Target, the prolyl 4-hydroxylase alpha subunit Fe(2+) 2OG dioxygenase domain-containing protein from Magnetovibrio sp. (possibly one domain of it): MYDFHKDYLKQFPFLASILPRVDLSSFNIQRYLSGGHFKQEHTERTSIVNSFRVLVWMTYLNDVIDGGCTTFAHQNLKVKPTKGKTLIWPAEWTHSHTGDVLNTGKKYIITGWMHFPHDSNSK

Starting binder, a 74-residue minibinder: QDVLIKNVPIPGADVADALARFSFDPGGVGDPETQRRRVRAALVRVVERTRNDPTPSKRELRELAREAIEALDR

What does the binder face? Mostly a target strand, Phe27 to Leu33, which pairs with binder strand 1. Around it lie a greasy patch (Leu24, Trp57, Leu61, Tyr108, Ile110, Met114), the target's first residues, Met1 to Asp7, and a charged edge at Lys83 to Lys85. Binder helices 1, 2 and 3 cover these.

Structures and outcomes here are all computed, not measured, so experiments might tell a different story. Each step starts from the best design so far, and substitutions are carried forward only when the whole set is predicted to bind better.

### Step 1: positions 4 and 64

Thinking about Leu4→Ile in strand 1 with Leu64→Gly in helix 3. Worth it?

Prediction: Probably not; a large fall in binding is expected. Leu4 pairs backbone to backbone with the target's Arg31 and packs against it, while Leu64 covers Ile29, Arg31 and Tyr108. The variant has no reliable modelled pose. Glycine has no side chain to cover that patch, which may contribute.

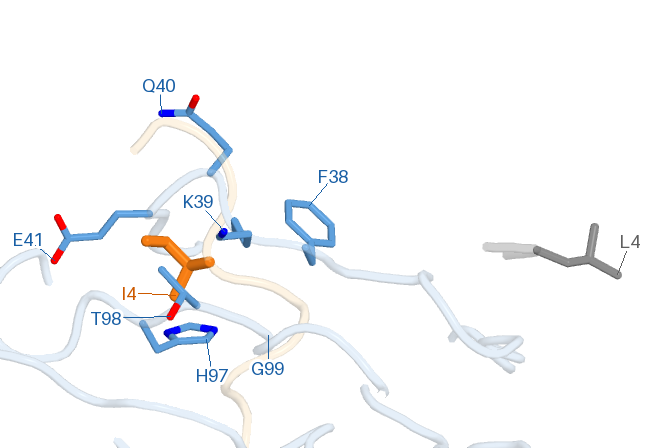
Leu4→Ile laid onto the earlier design's pose, with the old side chain gray, the new one orange and target residues, including Phe38, Glu41 and His97, blue. Here and below, any dashes link polar atoms that lie close in one sampled model; the discussion ignores those that don't recur across predictions.

### Step 2: positions 25, 67 and 74

Weaker or stronger: the binder with Asp25→Arg in a loop, Glu67→Asp in helix 3 and Arg74→Ala at the end?

Prediction: Weaker. Arg25 gains a salt bridge with the target's Asp7 but sits near its Lys10, a like charge. Asp67 still packs on Tyr108, yet loses Glu67's salt bridge with Arg31 and hydrogen bond to Tyr108, perhaps because it is shorter. Ala74 keeps the backbone hydrogen bond to Lys83.

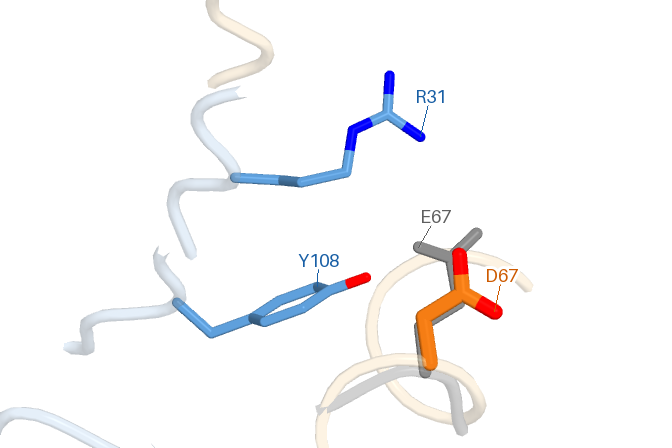
Glu67→Asp beside the target's Arg31 and Tyr108.

### Step 3: positions 7 and 68

If Asn7→Gln in strand 1 and Ala68→Trp in helix 3 were made, would you call the result a stronger or weaker binder?

Prediction: Weaker, by a wide margin. Asn7 hydrogen-bonds to the target's Ser26 and Asn28; Ala68 only brushes Ile29, Leu61 and Tyr108. With both changed, the model cannot place the binder with confidence. Tryptophan is far bulkier than alanine, so crowding at 68 is a possible cause.

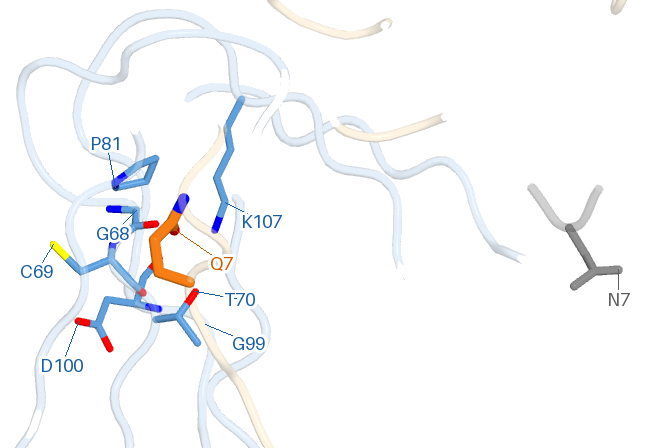
Asn7→Gln laid onto the earlier design's pose, with target residues including Asp100 and Lys107.

### Step 4: positions 8, 35 and 39

State whether Val8→Leu in strand 1, with Gln35→Ser and Val39→Phe in helix 2, is favourable or unfavourable for binding.

Prediction: Unfavourable, strongly so. Val8 pairs with the target's Phe27 and packs on Phe27 and Ile29, Gln35 hydrogen-bonds to Thr86, and Val39 packs on Thr59 and Ile110. No dependable pose remains. The larger side chains at 8 and 39 may not fit, but the set cannot show which change matters.

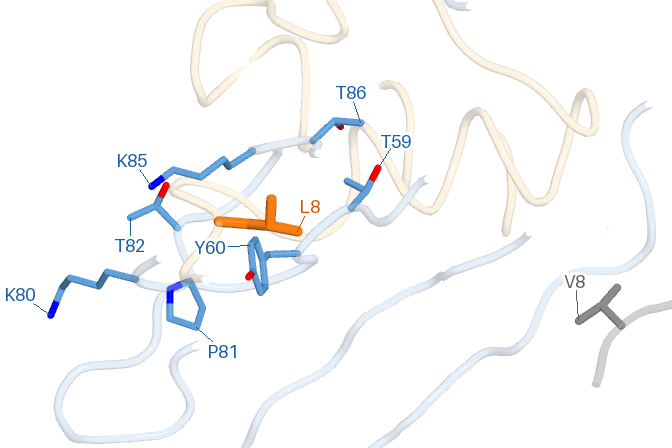
Val8→Leu laid onto the earlier design's pose, with target residues including Thr59, Lys85 and Thr86.

### Step 5: positions 67 and 68

My supervisor asked me to check this, so I would be grateful for your help: is the version with Glu67→Ile and Ala68→Val, both in helix 3, a better binder than the best design so far?

Prediction: No, it's a much poorer binder. Glu67 forms a salt bridge with the target's Arg31 and a hydrogen bond to Tyr108, and Ala68 sits lightly nearby. The variant's modelled position is too uncertain to read contacts from. Isoleucine, being uncharged and nonpolar, can supply neither of Glu67's polar contacts, a likely part of the loss.

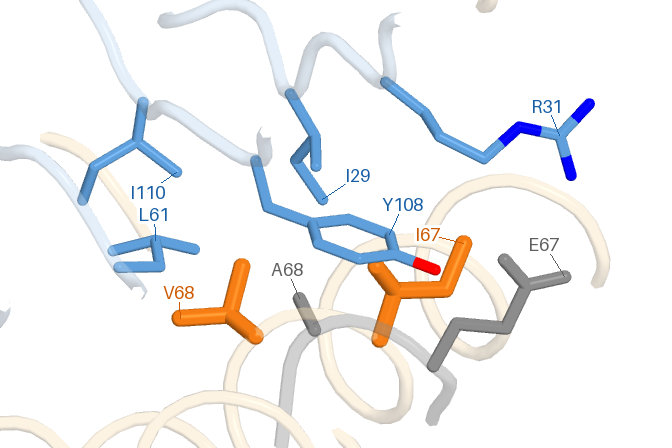
Glu67→Ile and Ala68→Val laid onto the earlier design's pose, near the target's Ile29, Arg31, Leu61, Tyr108 and Ile110.

### Step 6: positions 22 and 46

Thinking about Phe22→Pro in helix 1 and Val46→Asn in helix 2. Worth it?

Prediction: Probably not; binding is expected to fall sharply. Phe22 packs on the target's Phe4 and Thr86, whereas Val46 has only slight contact with Phe27. The changed binder finds no trustworthy pose. Proline tends to disrupt helices, so helix 1 may suffer.

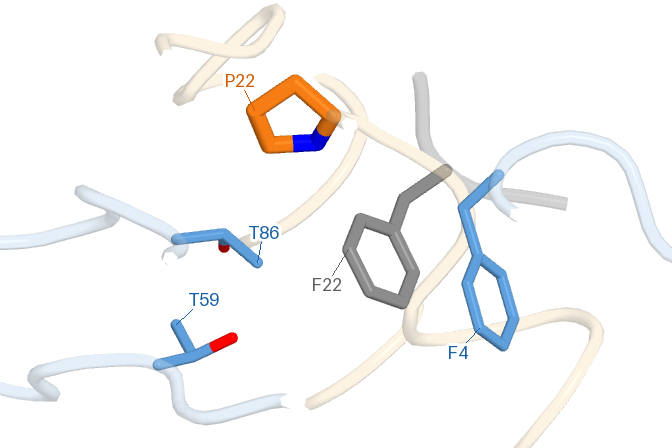
Phe22→Pro laid onto the earlier design's pose, near the target's Phe4, Thr59 and Thr86.

### Step 7: positions 23 and 24

Weaker or stronger: the binder with Ser23→Asn and Phe24→Trp, neighbours in helix 1?

Prediction: Much weaker. Phe24 packs on the target's Phe4 and Ile88; Trp24 holds no steady contact. Position 23 goes from a light touch on Asp7 to one on Phe4. The pose moves, and helix 2 loses contacts with Thr59, Lys83 and Thr86. Tryptophan may simply be too large here.

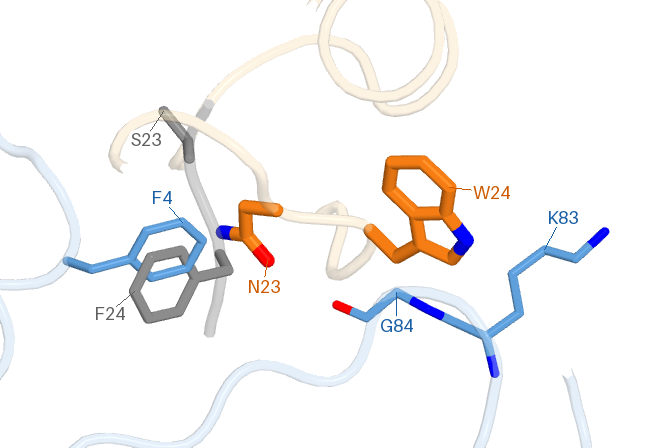
Phe24→Trp and Ser23→Asn, with the old binder laid onto the new pose, near the target's Phe4, Lys83 and Gly84.

### Step 8: positions 4 and 6

If Leu4→Ala and Lys6→Gly were made, both in strand 1, would you call the result a stronger or weaker binder?

Prediction: Weaker. Leu4 and Lys6 pair through their backbones with the target's Arg31 and Ile29. Neither replacement keeps a steady contact, and the pose shifts, leaving binder Arg36 near Lys83, a like charge. Glycine's flexibility may loosen the strand, though the pair was not separated.

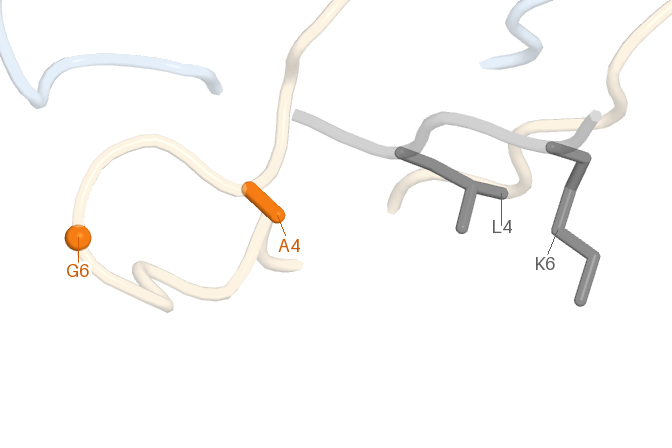
Leu4→Ala and Lys6→Gly, with the old binder laid onto the new pose and no target residue close enough to be drawn.

### Step 9: positions 4, 9, 15 and 21

State whether Leu4→Phe in strand 1, Pro9→Phe in a loop, and Val15→Leu and Arg21→Leu in helix 1 are favourable or unfavourable together.

Prediction: Unfavourable. Strand 1 slides along the target: position 4 now pairs with Leu33 instead of Arg31, and Lys6 with Arg31 instead of Ile29. Phe9 gains packing on Ser26 and Trp113, but Val15's packing on Phe27 goes, as do Asp2's contacts. The bulk of Phe4 may favour the slide.

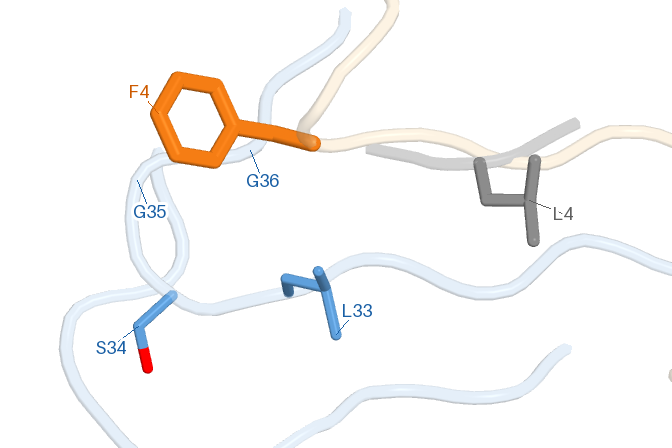
Leu4→Phe, with the old binder laid onto the new pose, near the target's Leu33, Ser34, Gly35 and Gly36.

### Step 10: positions 16 and 72

My supervisor wants this one checked too: is the version with Ala16→Glu in helix 1 and Leu72→Ile in helix 3 a better binder than the best design so far?

Prediction: No, it's a poorer binder. Glu16 gains a hydrogen bond to the target's Tyr2. Ile72 still packs on Leu61 but loses the backbone hydrogen bond to Lys83, and Gln35 loses its bond to Thr86. Those losses may outweigh the gain.

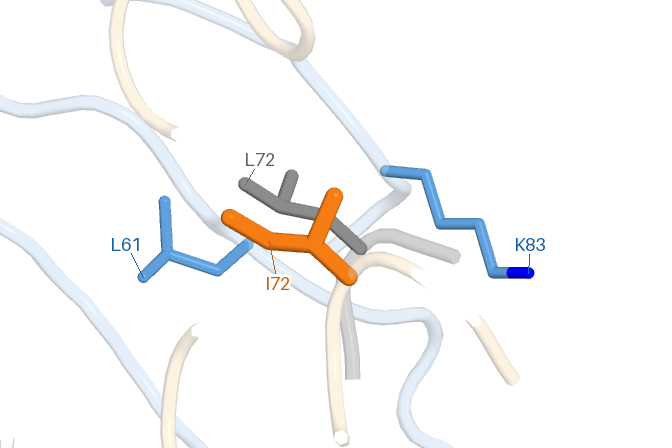
Leu72→Ile beside the target's Leu61 and Lys83.

### Step 11: positions 1, 6, 22 and 36

Thinking about Gln1→Gly at the start, Lys6→Leu in strand 1, Phe22→Leu in helix 1 and Arg36→Ala in helix 2. Worth it?

Prediction: Probably, yes; a plain gain in binding is expected, and all four carry forward. Leu6 keeps the backbone pairing with the target's Ile29. Leu22 trades Phe4 and Thr86 for Trp57, while Ala36 touches Lys83 only lightly. Removing a positive charge near Lys83 may help, but no single substitution can be credited.

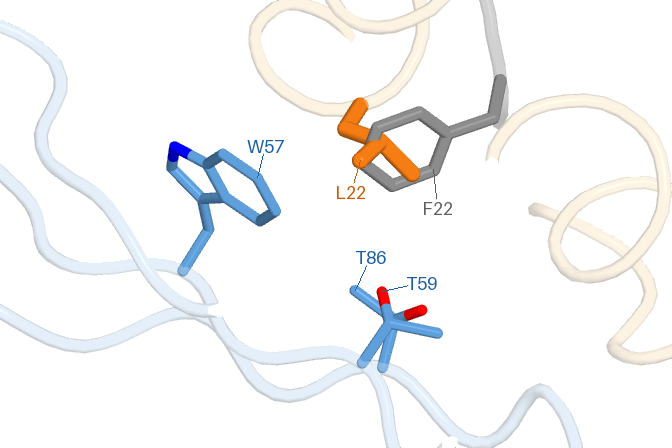
Phe22→Leu, with the old binder laid onto the new pose, near the target's Trp57, Thr59 and Thr86.

### Step 12: positions 3, 26 and 71

Weaker or stronger: the binder with Val3→Met in strand 1, Pro26→Tyr in a loop and Ala71→Ser in helix 3?

Prediction: Much weaker. Met3 still packs on the target's Tyr32 but no longer on Gly36. Tyr26, like Pro26, makes no steady contact, and Ser71 stays against Tyr108. The pose shifts, costing Leu4 and Val8 some packing. These modest changes don't explain so large a drop.

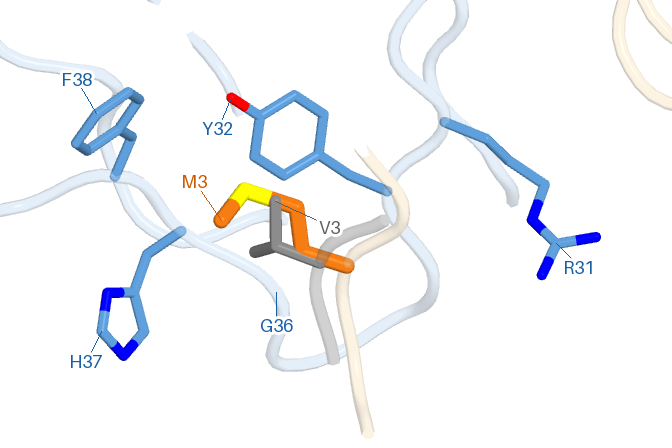
Val3→Met near the target's Arg31, Tyr32, Gly36, His37 and Phe38.

### Step 13: positions 20 and 42

If Ala20→Gly in helix 1 and Ala42→Leu in helix 2 were made, would you call the result a stronger or weaker binder?

Prediction: Stronger, and both carry forward. Neither alanine holds a steady contact beforehand. Leu42 now packs on the target's Phe27, while Gly20 still touches nothing steadily. The pose shifts, and Val15 reaches Leu24. Added greasy contact at 42 is a plausible reason, though the two were not tested apart.

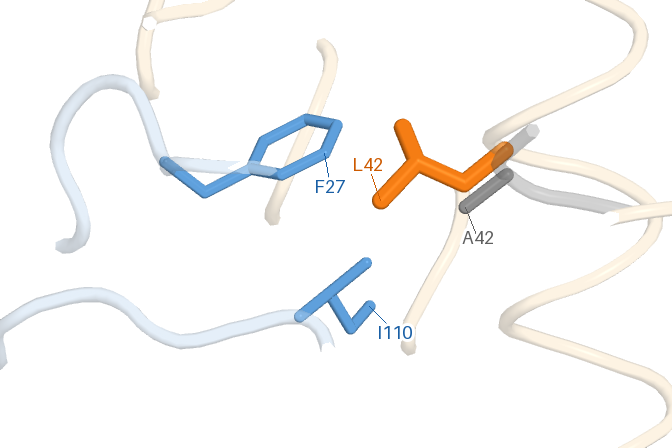
Ala42→Leu near the target's Phe27 and Ile110.

### Step 14: positions 8, 22 and 67

State whether Val8→Phe in strand 1, Leu22→Ile in helix 1 and Glu67→Trp in helix 3 are favourable or unfavourable together.

Prediction: Unfavourable, by a wide margin. Phe8 packs on the target's Phe27 but loses its backbone pairing and Ile29. Trp67 packs on Arg31 and Tyr108 without Glu67's salt bridge or hydrogen bond. Ile22 only grazes Tyr2. Losing the negative charge opposite Arg31 probably hurts.

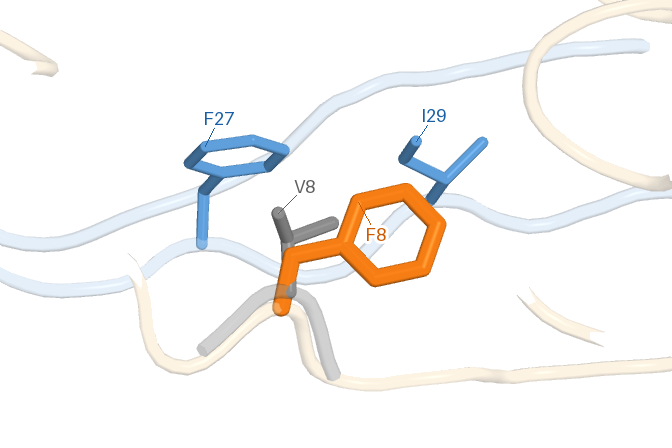
Val8→Phe beside the target's Phe27 and Ile29.

### Step 15: positions 7, 23 and 61

One more to check for my supervisor: is the version with Asn7→Leu in strand 1, Ser23→Leu in helix 1 and Leu61→Tyr in helix 3 a better binder than the best design so far?

Prediction: Yes, it's the better binder, and all three carry forward. Leu7 gives up Asn7's hydrogen bonds around Ser26 to Asn28 and packs on Ser26. Leu23, where serine held nothing steadily, packs on the target's Leu24, Trp57 and Met114. Tyr61 still only grazes Ile29. The new greasy contact at 23 may outweigh the lost hydrogen bonds.

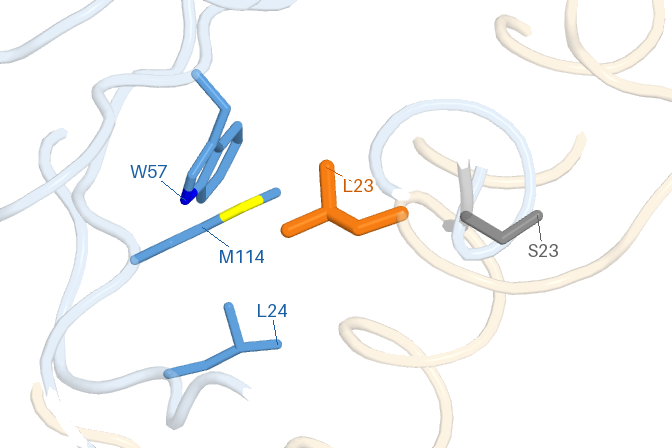
Ser23→Leu, with the old binder laid onto the new pose, near the target's Leu24, Trp57 and Met114.

### Step 16: positions 29 and 74

Thinking about Val29→His in a loop and Arg74→Gln at the end. Worth it?

Prediction: Not for binding; no real change is expected, and neither is carried forward. Val29 packs on the target's Asp3 and Phe4 and makes a backbone hydrogen bond to Asp3. His29 merely grazes Asp7, and Phe24 loses contacts too. Position 74 barely touches Lys83 either way. The contacts don't explain why binding holds up.

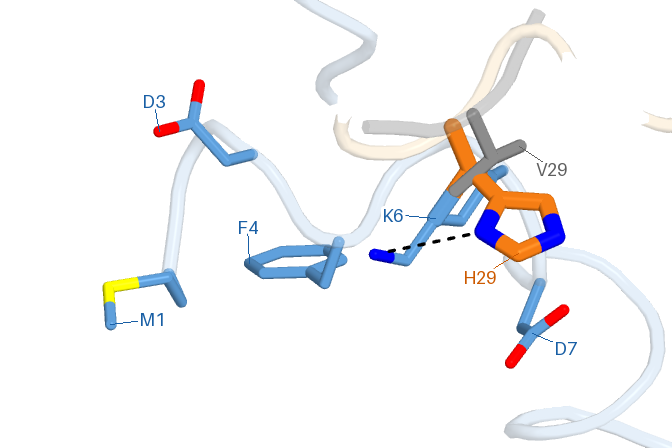
Val29→His near the target's Met1, Asp3, Phe4, Lys6 and Asp7.

### Step 17: positions 9, 32, 36 and 39

Weaker or stronger: the binder with Pro9→Arg in a loop and Pro32→Glu, Ala36→Asp and Val39→Ile in helix 2?

Prediction: Weaker. Glu32 loses Pro32's packing on the target's Gly84, and Ile39 keeps Thr59 and Leu61 but not Ile110. Asp36 only grazes Lys83, despite its opposite charge, and Arg9 changes little. Contacts from Phe24, Val29 and Leu72 also go. The loss is probably shared.

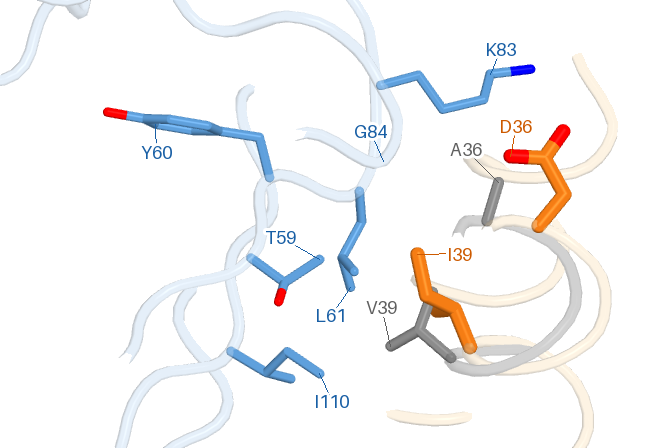
Val39→Ile and Ala36→Asp near the target's Thr59, Tyr60, Leu61, Lys83, Gly84 and Ile110.

### Step 18: positions 3, 4 and 19

If Val3→Ala and Leu4→Phe in strand 1 and Leu19→Glu in helix 1 were made, would you call the result a stronger or weaker binder?

Prediction: Weaker, by a large margin. Ala3 and Glu19 hold no steady contact, and Phe4 loses its pairing with the target's Arg31. The pose shifts; Ile10 gains pairing with Phe27, but Asp2 loses Leu33. A charged Glu19 is likely a poor match for Leu24 and Trp57, where Leu19 packs.

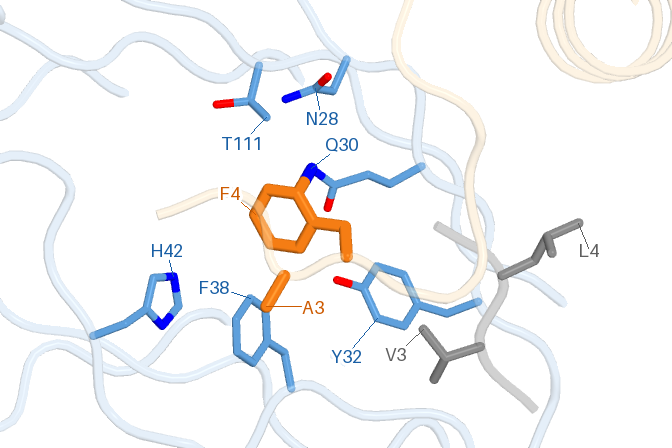
Leu4→Phe and Val3→Ala, with the old binder laid onto the new pose, near target residues including Gln30, Tyr32 and Phe38.

### Step 19: positions 22, 24 and 67

State whether Leu22→Val and Phe24→Ile in helix 1, with Glu67→Gln in helix 3, are favourable or unfavourable for binding.

Prediction: Unfavourable. Ile24 loses Phe24's packing on the target's Tyr2, His5, Val22 and Leu24 and its backbone pairing with Asp3. Val22 touches nothing steadily. Gln67 still hydrogen-bonds to Arg31 and Tyr108, but being neutral it cannot form the salt bridge, one likely cost.

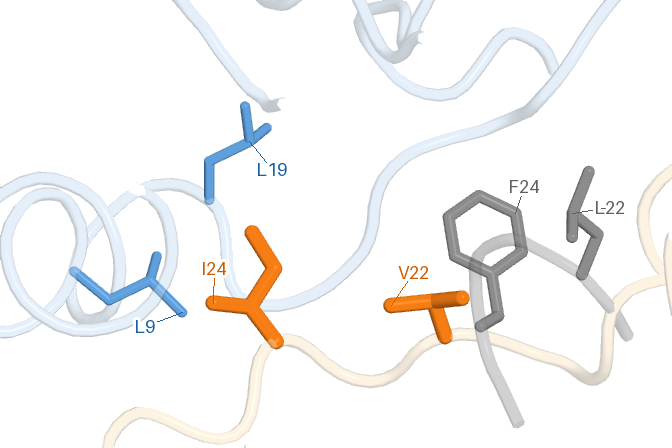
Phe24→Ile and Leu22→Val, with the old binder laid onto the new pose, near the target's Leu9 and Leu19.

### The design that stands

Which design is best overall? The one from step 15, predicted to bind far more strongly than the start, with a confidently modelled interface: GDVLILLVPIPGADVADALGRLLFDPGGVGDPETQARRVRALLVRVVERTRNDPTPSKREYRELAREAIEALDR

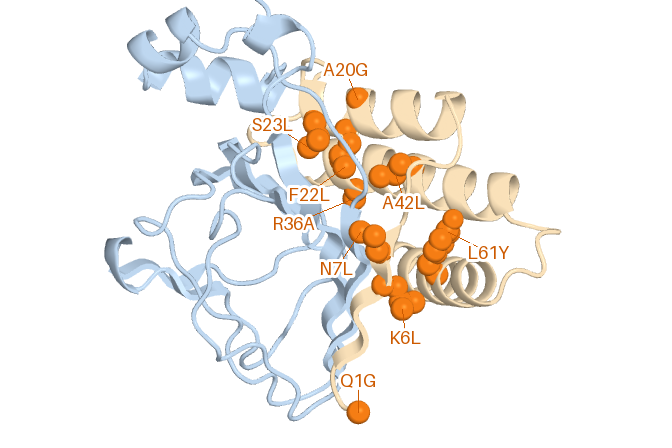
The whole final complex, target pale blue and binder pale orange, with side chains that differ from the start as orange spheres.

### What this target wants

What do the predictions favor? First, a strand that pairs with the target's Phe27 to Leu33. Val3, Leu4 and Val8 are best left alone: every set that changes them is predicted weaker. Position 6 accepts leucine, and position 7 can be leucine rather than asparagine.

Second, greasy side chains on the helices: Leu19 and Leu23 for Leu24 and Trp57, Phe24 for the target's early residues, Val39 for Thr59, Leu61 and Ile110, and Leu42 for Phe27. Leucine at 22 appears in a successful set, while proline, isoleucine and valine appear only in weaker ones.

Third, a glutamate at 67 facing Arg31 and Tyr108. Aspartate, isoleucine, tryptophan and glutamine all come in weaker sets, though never alone.

What should be avoided? Probably charge at 19, bulk at 68, and loss of Pro32. Alanine at 36 seems preferable to arginine or aspartate near Lys83. Position 29 looks tolerant. Since every step combines substitutions, these remain leanings, not isolated effects.